Scientist: The target is a formamidopyrimidine-DNA glycosylase catalytic domain-containing protein from a Chloroflexota bacterium, possibly just one domain of it. Its sequence is: MPELPEVENTRRNLIRAGLTGSTISSANITWANTVKKPSASKLADSIKGRTIQSIERRGKFLILPLSGNGPANFIVHLGMTGRLIVQPKSQMSDPMMRHFFSLDDGRELRFLDSRKFGKLWLVDSTSEALPFMSPEPFDDDFTVETLAESFSNKRAPVKACY

The starting binder is a nanobody, numbered sequentially like the target: QVQLVESGGGLVQAGGSLRLSCAASGITSELYRMAWYRQDPGKQRALVARIISSGSTAYDDSVKGRFTISRDNAKNTVHLQMNSLKPEDTAVYYCNAFDLELVEQYWGQGTQVTVSS

Structure prediction before any mutation:
Amino acid sequence: MPELPEVENTRRNLIRAGLTGSTISSANITWANTVKKPSASKLADSIKGRTIQSIERRGKFLILPLSGNGPANFIVHLGMTGRLIVQPKSQMSDPMMRHFFSLDDGRELRFLDSRKFGKLWLVDSTSEALPFMSPEPFDDDFTVETLAESFSNKRAPVKACY
Amino acid sequence: QVQLVESGGGLVQAGGSLRLSCAASGITSELYRMAWYRQDPGKQRALVARIISSGSTAYDDSVKGRFTISRDNAKNTVHLQMNSLKPEDTAVYYCNAFDLELVEQYWGQGTQVTVSS
């Protein structure tokens, strides 16, 4: 149920826009702290020439497996205000555009994010995104929900790591 | 109307080869991408290979070195040469075209490829 909303719609819209099969020719990241692994400069270097193989979702995370050499997965968390869309390079950009990725077909994958709470990873395993956001890499969502329901309070800090 | 018609699927023994063809009609744009996807039961379609107007190609890592996507000079037919076939290559294969100018996507009916051990 929590997974029905905007993240799944984003995934479907990216598929409809033909993002699958596009090759990333460059990356521009204006807020370096958005990149959690490896770093903004290393992500920008490593993602060049990689083809997006599919557009997948796990919870609130978008997972874009990439072809070629380098870390296997480009992972995006939209945060509170993040939007991930495909637009022609010639189209006037939104003032809230924080990052963009040029595609080999003359379009851009644009990340709009007024609050800058979005997060990016370029990693080999999706578990590298989960442990980065949580001290316990497995069962955290289940465990946190169960504990929050059964008692008291004070488990909110774990969710804030997403 | 854009129509995509696949052919060339069938049954083949492991280690064998097949050549899939996709005849496209009705594409009016000069900027488009042609692709082959596969679908396993209960799964979403997955990209196998694609070719863009410039002739540039890209492949899923699992088929690199075994499969080759190509397009003839008329840009109306795309092929997938499938060599060194394995049982795990068994799937329905779909031709796909994406019109970059109209932002529209088209699919063929699919062709079955079955690789026996």

Where does it sit?

Colleague: Across the target's helix end and loop at A17 to T20, the strands carrying T23 and T51, and the acidic loop at D104 and D105, next to R107. All structures and outcomes here come from computation, not experiment.

Scientist: Take R50Q/F98M. In the binder's CDR2, R50 hydrogen-bonds to the target's G21 backbone and T23, and forms a salt bridge with D104. In CDR3, F98 packs against A17 and G18. How would you classify the effect on binding?

Colleague: Predicted binding decreases, and the mutant has no reliable placement. Glutamine lacks arginine's charge and reach, and methionine lacks the flat ring, so either could be responsible.

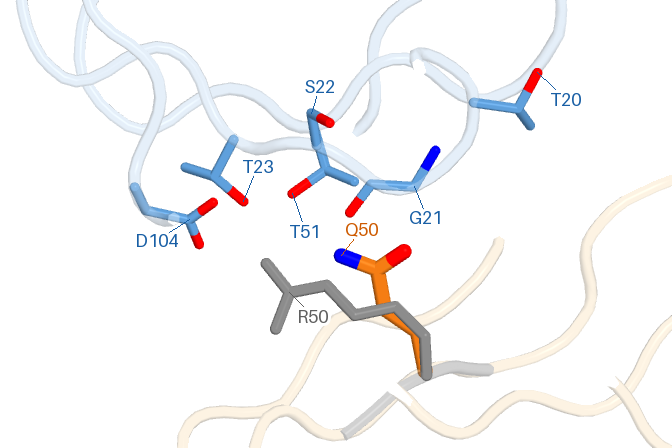
R50Q overlaid on the parent's pose near G21, T23 and D104, with the old side chain gray, the new one orange and target residues blue. Here and below, any dashes link polar atoms that lie close in one sampled model; a bond that most other predictions lack is treated as absent in the text.

Scientist: Back on the starting sequence, is R33N/I52T beneficial? R33, in CDR1, hydrogen-bonds to S22 and the backbone of G18 and T20, pairs with D105 and lies near the like-charged R107. I52, in CDR2, rests against D104.

Colleague: No, it is predicted to be detrimental, and the docking becomes uncertain. Asparagine is probably too short to replace arginine, though the smaller threonine may contribute.

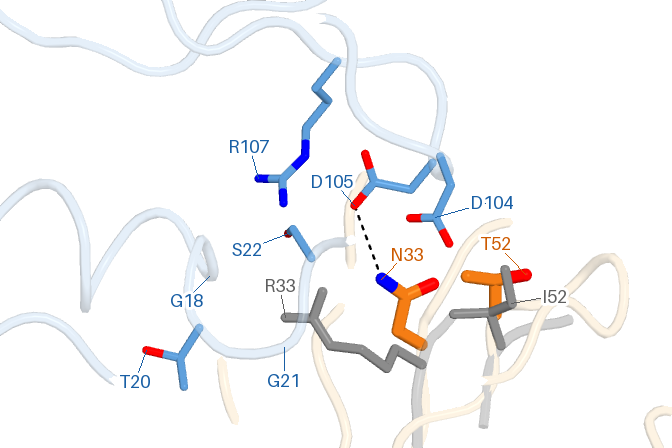
R33N/I52T with target residues G18, T20, S22, D104 and D105.

Scientist: Would T28I/S56D raise or lower binding? These positions, in CDR1 and CDR2, have no lasting contact with the target.

Colleague: Raise it greatly, by prediction, so this becomes the parent sequence. Neither new residue makes steady contact, but the pose shifts. The binder's Y32 now hydrogen-bonds to D104, including its backbone, and packs against D105. R33 and R50 lose their salt bridges, and R33 escapes R107's like charge. The benefit seems indirect, and I can't assign it to either mutation.

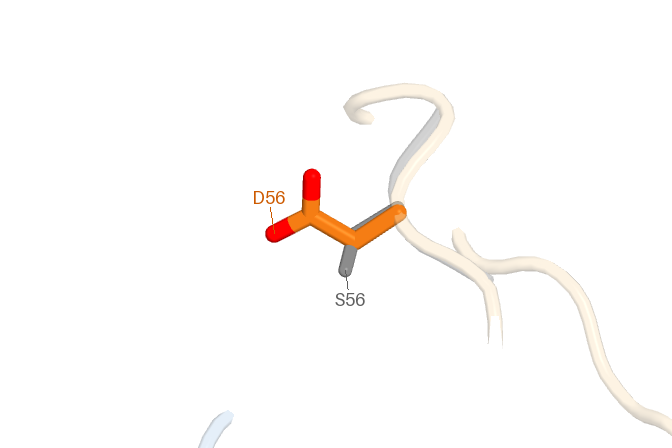
S56D, with the old binder laid onto the new pose and no target residue near enough to show.

Scientist: Could E101A weaken the interaction? That CDR3 glutamate has no steady partner.

Colleague: Unlikely; it is expected to strengthen it, and it joins the parent sequence. Alanine has no partner either, but the pose moves and the binder's framework residue D61 packs against S67. Shedding a charge may help the loop settle, though the contacts don't establish that.

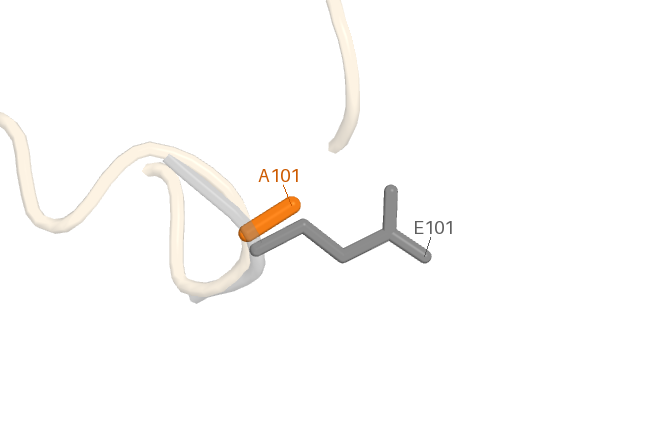
E101A, with no target residue within drawing range.

Scientist: Characterise F98T/V103I. In CDR3, F98 now lies against the target's A17, G18 and R107, and V103 against A17.

Colleague: Severely impaired binding is predicted, with no dependable pose. Threonine probably can't cover the surface the ring did, and isoleucine might crowd A17. The effects aren't separable.

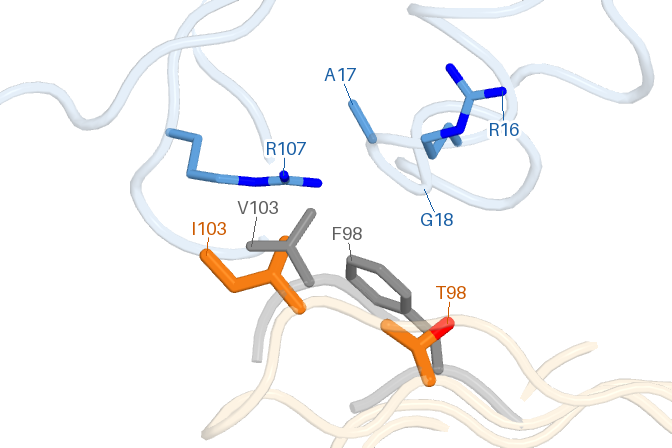
F98T/V103I overlaid on the parent's pose beside A17, G18 and R107.

Scientist: How would you classify Y32F/L100S? Y32, in CDR1, holds the target's D104 and D105, while L100, in CDR3, packs against D105 and R107.

Colleague: As a large predicted decrease. F32 lies against both aspartates but makes no hydrogen bonds, and S100 touches only D105. R50 regains its D104 salt bridge, while D61 stops packing on S67. The missing hydroxyl, the lost leucine bulk or both may explain the drop.

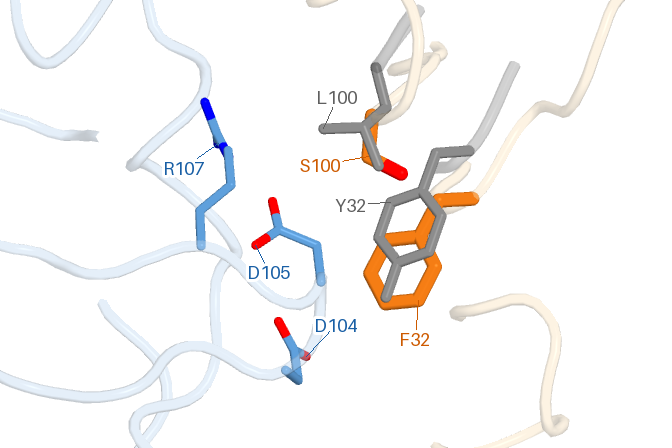
Y32F/L100S beside D104, D105 and R107.

Scientist: Is Y32S/L100F, at those same positions, beneficial?

Colleague: No, it is computed to be highly detrimental. F100 keeps leucine's partners, but S32 loses hold of the target. The pose shifts: R50 and I52 engage D104, while R33 loses its packing on G21, and the framework's Y37 and Q44 lose T20 and R11. Both mutants lose tyrosine's hydrogen bonds, suggesting these matter, but both also change L100.

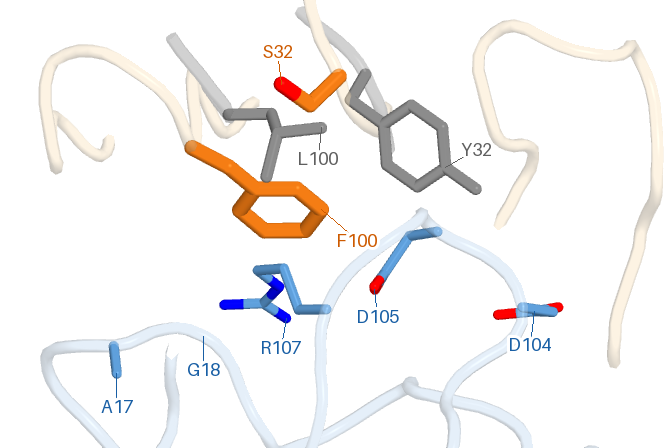
Y32S/L100F with D104, D105 and R107 nearby.

Scientist: Would F98Q alone, replacing the ring against A17, G18 and R107, raise or lower binding?

Colleague: Lower it sharply, the predictions say, with no trustworthy pose. This isolates position 98. A broad nonpolar ring probably suits the small alanine and glycine better than a flexible, polar chain does.

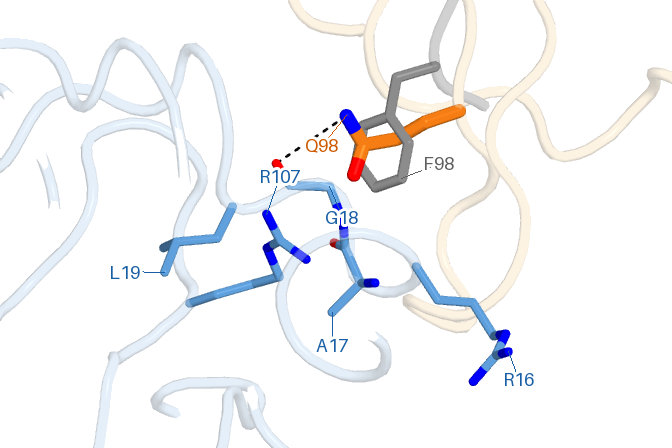
F98Q beside A17, G18 and R107.

Scientist: Could E30S/I52L weaken the interaction? E30, in CDR1, has no stable contact, and I52 only grazes the target's D104.

Colleague: Unlikely; it should strengthen it in the model, and both mutations enter the parent sequence. S30 remains without a partner and L52 still just brushes D104, so the contacts don't explain the gain.

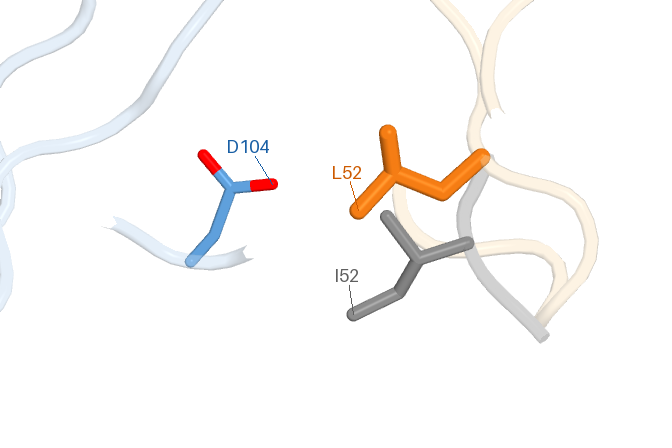
I52L next to target residue D104.

Scientist: Characterise M34L/S53I. Neither the CDR1 methionine nor the CDR2 serine touches the target consistently.

Colleague: Predicted binding is about unchanged, so the parent sequence stays. Neither replacement finds a partner. The binder's L52 settles against D104 while Q44 stops packing on E56, perhaps an even trade.

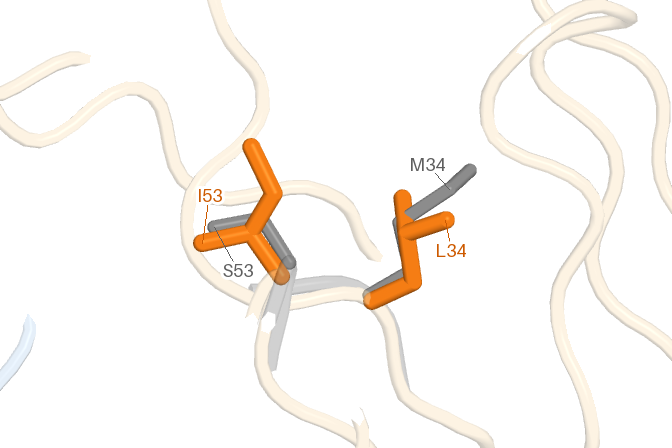
M34L/S53I, with no target residue close enough to draw.

Scientist: How would you classify R50K/A58S? In CDR2, R50 hydrogen-bonds to T23 and the G21 backbone, and A58 packs against T51.

Colleague: Predicted binding falls steeply, and the placement is unreliable. Lysine keeps the charge but lacks arginine's branched hydrogen-bonding tip, so charge alone may be insufficient. Serine's hydroxyl could also sit poorly against T51.

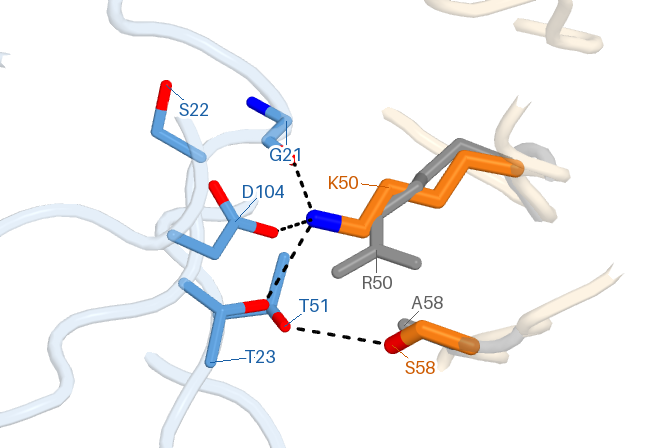
R50K/A58S with G21, T23 and T51.

Scientist: Is M34L beneficial by itself, at that position without steady contact?

Colleague: No, it is predicted to be inconsequential and isn't kept. Leucine makes no contact either, and probably just substitutes one hydrophobic side chain for another.

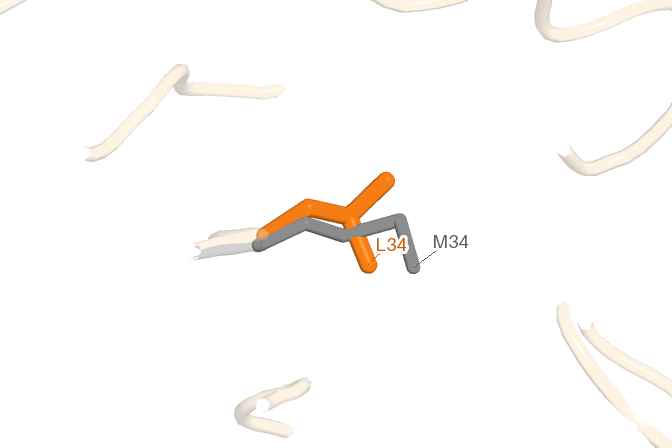
M34L, with no target residue in range.

Scientist: And would S53I alone, where serine has no regular partner, raise or lower binding?

Colleague: Neither; expected binding is similar, so it is left out too. Isoleucine finds nothing on the target to pack against, which probably makes its extra bulk irrelevant.

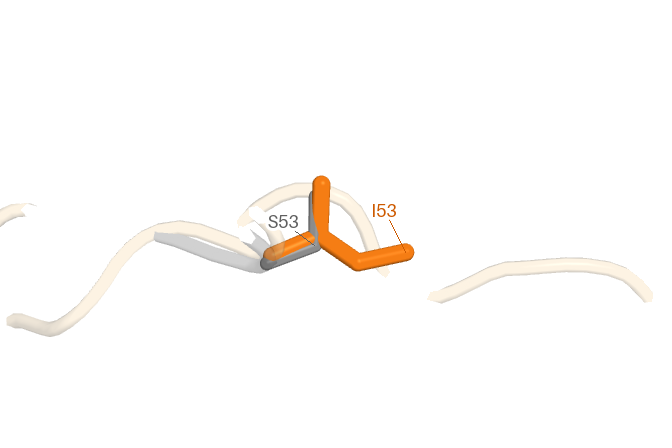
S53I, with no target residue near enough to appear.

Scientist: Could R33A weaken the interaction? That arginine now hydrogen-bonds to the target backbone at G18 and T20 and lies against G21.

Colleague: Yes, it is predicted to weaken it greatly, leaving no well-defined pose. Alanine can't reach or make those side-chain hydrogen bonds. Together with the asparagine mutant, this suggests the loop needs a long donor.

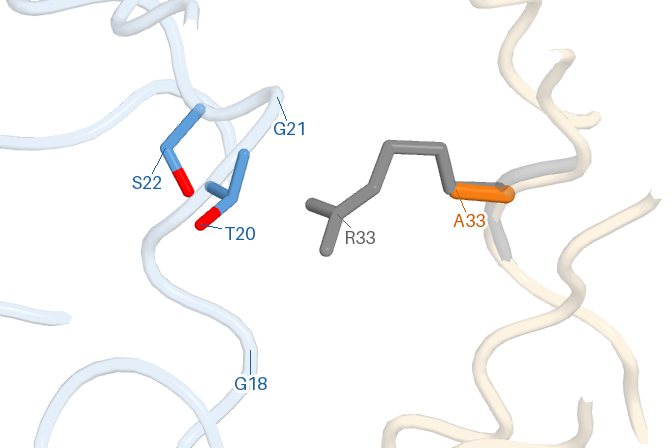
R33A overlaid on the parent's pose near G18, T20 and G21.

Scientist: Characterise Q105R. The binder's Q105, in CDR3, hydrogen-bonds to the backbone of the target's I15.

Colleague: Heavily impaired binding is predicted, and the docking is again uncertain. Arginine may be too long for that bond, and its charge may be repelled by the target's R16.

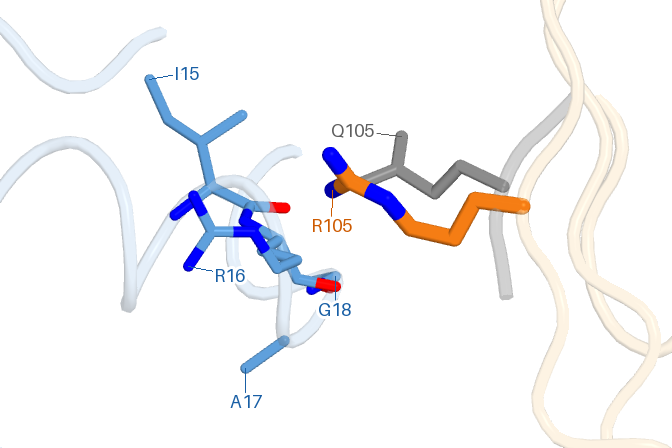
Q105R overlaid on the parent's pose beside I15 and R16.

Scientist: Which design comes out best overall?

Colleague: The one carrying T28I/E30S/I52L/S56D/E101A, with a confidently modelled interface and far better predicted binding than the start. Its sequence is: QVQLVESGGGLVQAGGSLRLSCAASGIISSLYRMAWYRQDPGKQRALVARILSSGDTAYDDSVKGRFTISRDNAKNTVHLQMNSLKPEDTAVYYCNAFDLALVEQYWGQGTQVTVSS

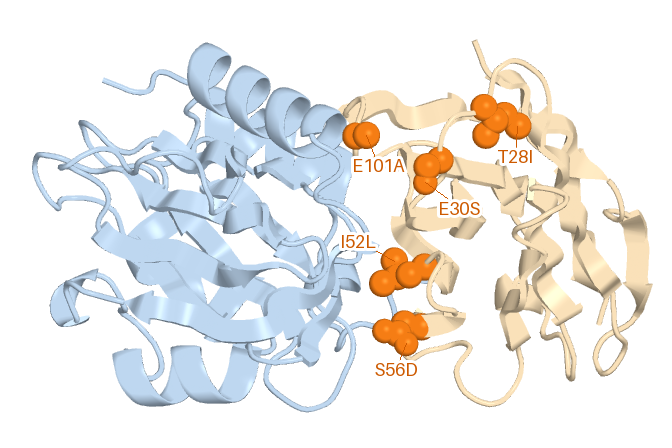
The final complex, with the target pale blue, the binder pale orange and side chains that differ from the start as orange spheres.

Scientist: So what does this target want from a binder?

Colleague: The predictions favor a long hydrogen-bond donor, R33, for the G18 and T20 backbone; an aromatic ring, F98, over A17, G18 and R107; and a neutral amide, Q105, at the I15 backbone. Single mutations support each. Paired mutations suggest, less firmly, keeping R50 for G21 and T23, Y32 for the acidic loop, and nonpolar packing from A58, L100 and V103.

The framework also contributes, with Y37 on T20, Q44 at R11 and E56, L47 and D60 at Q53, and D61 at S67 and G68, though those positions are untested.

Avoid shortening R33, making position 98 polar or putting arginine at the binder's position 105. Don't chase salt bridges to D104, which return in mutants predicted to be much weaker. The computed gains come from keeping the contact residues and varying loop positions that touch the target little or not at all.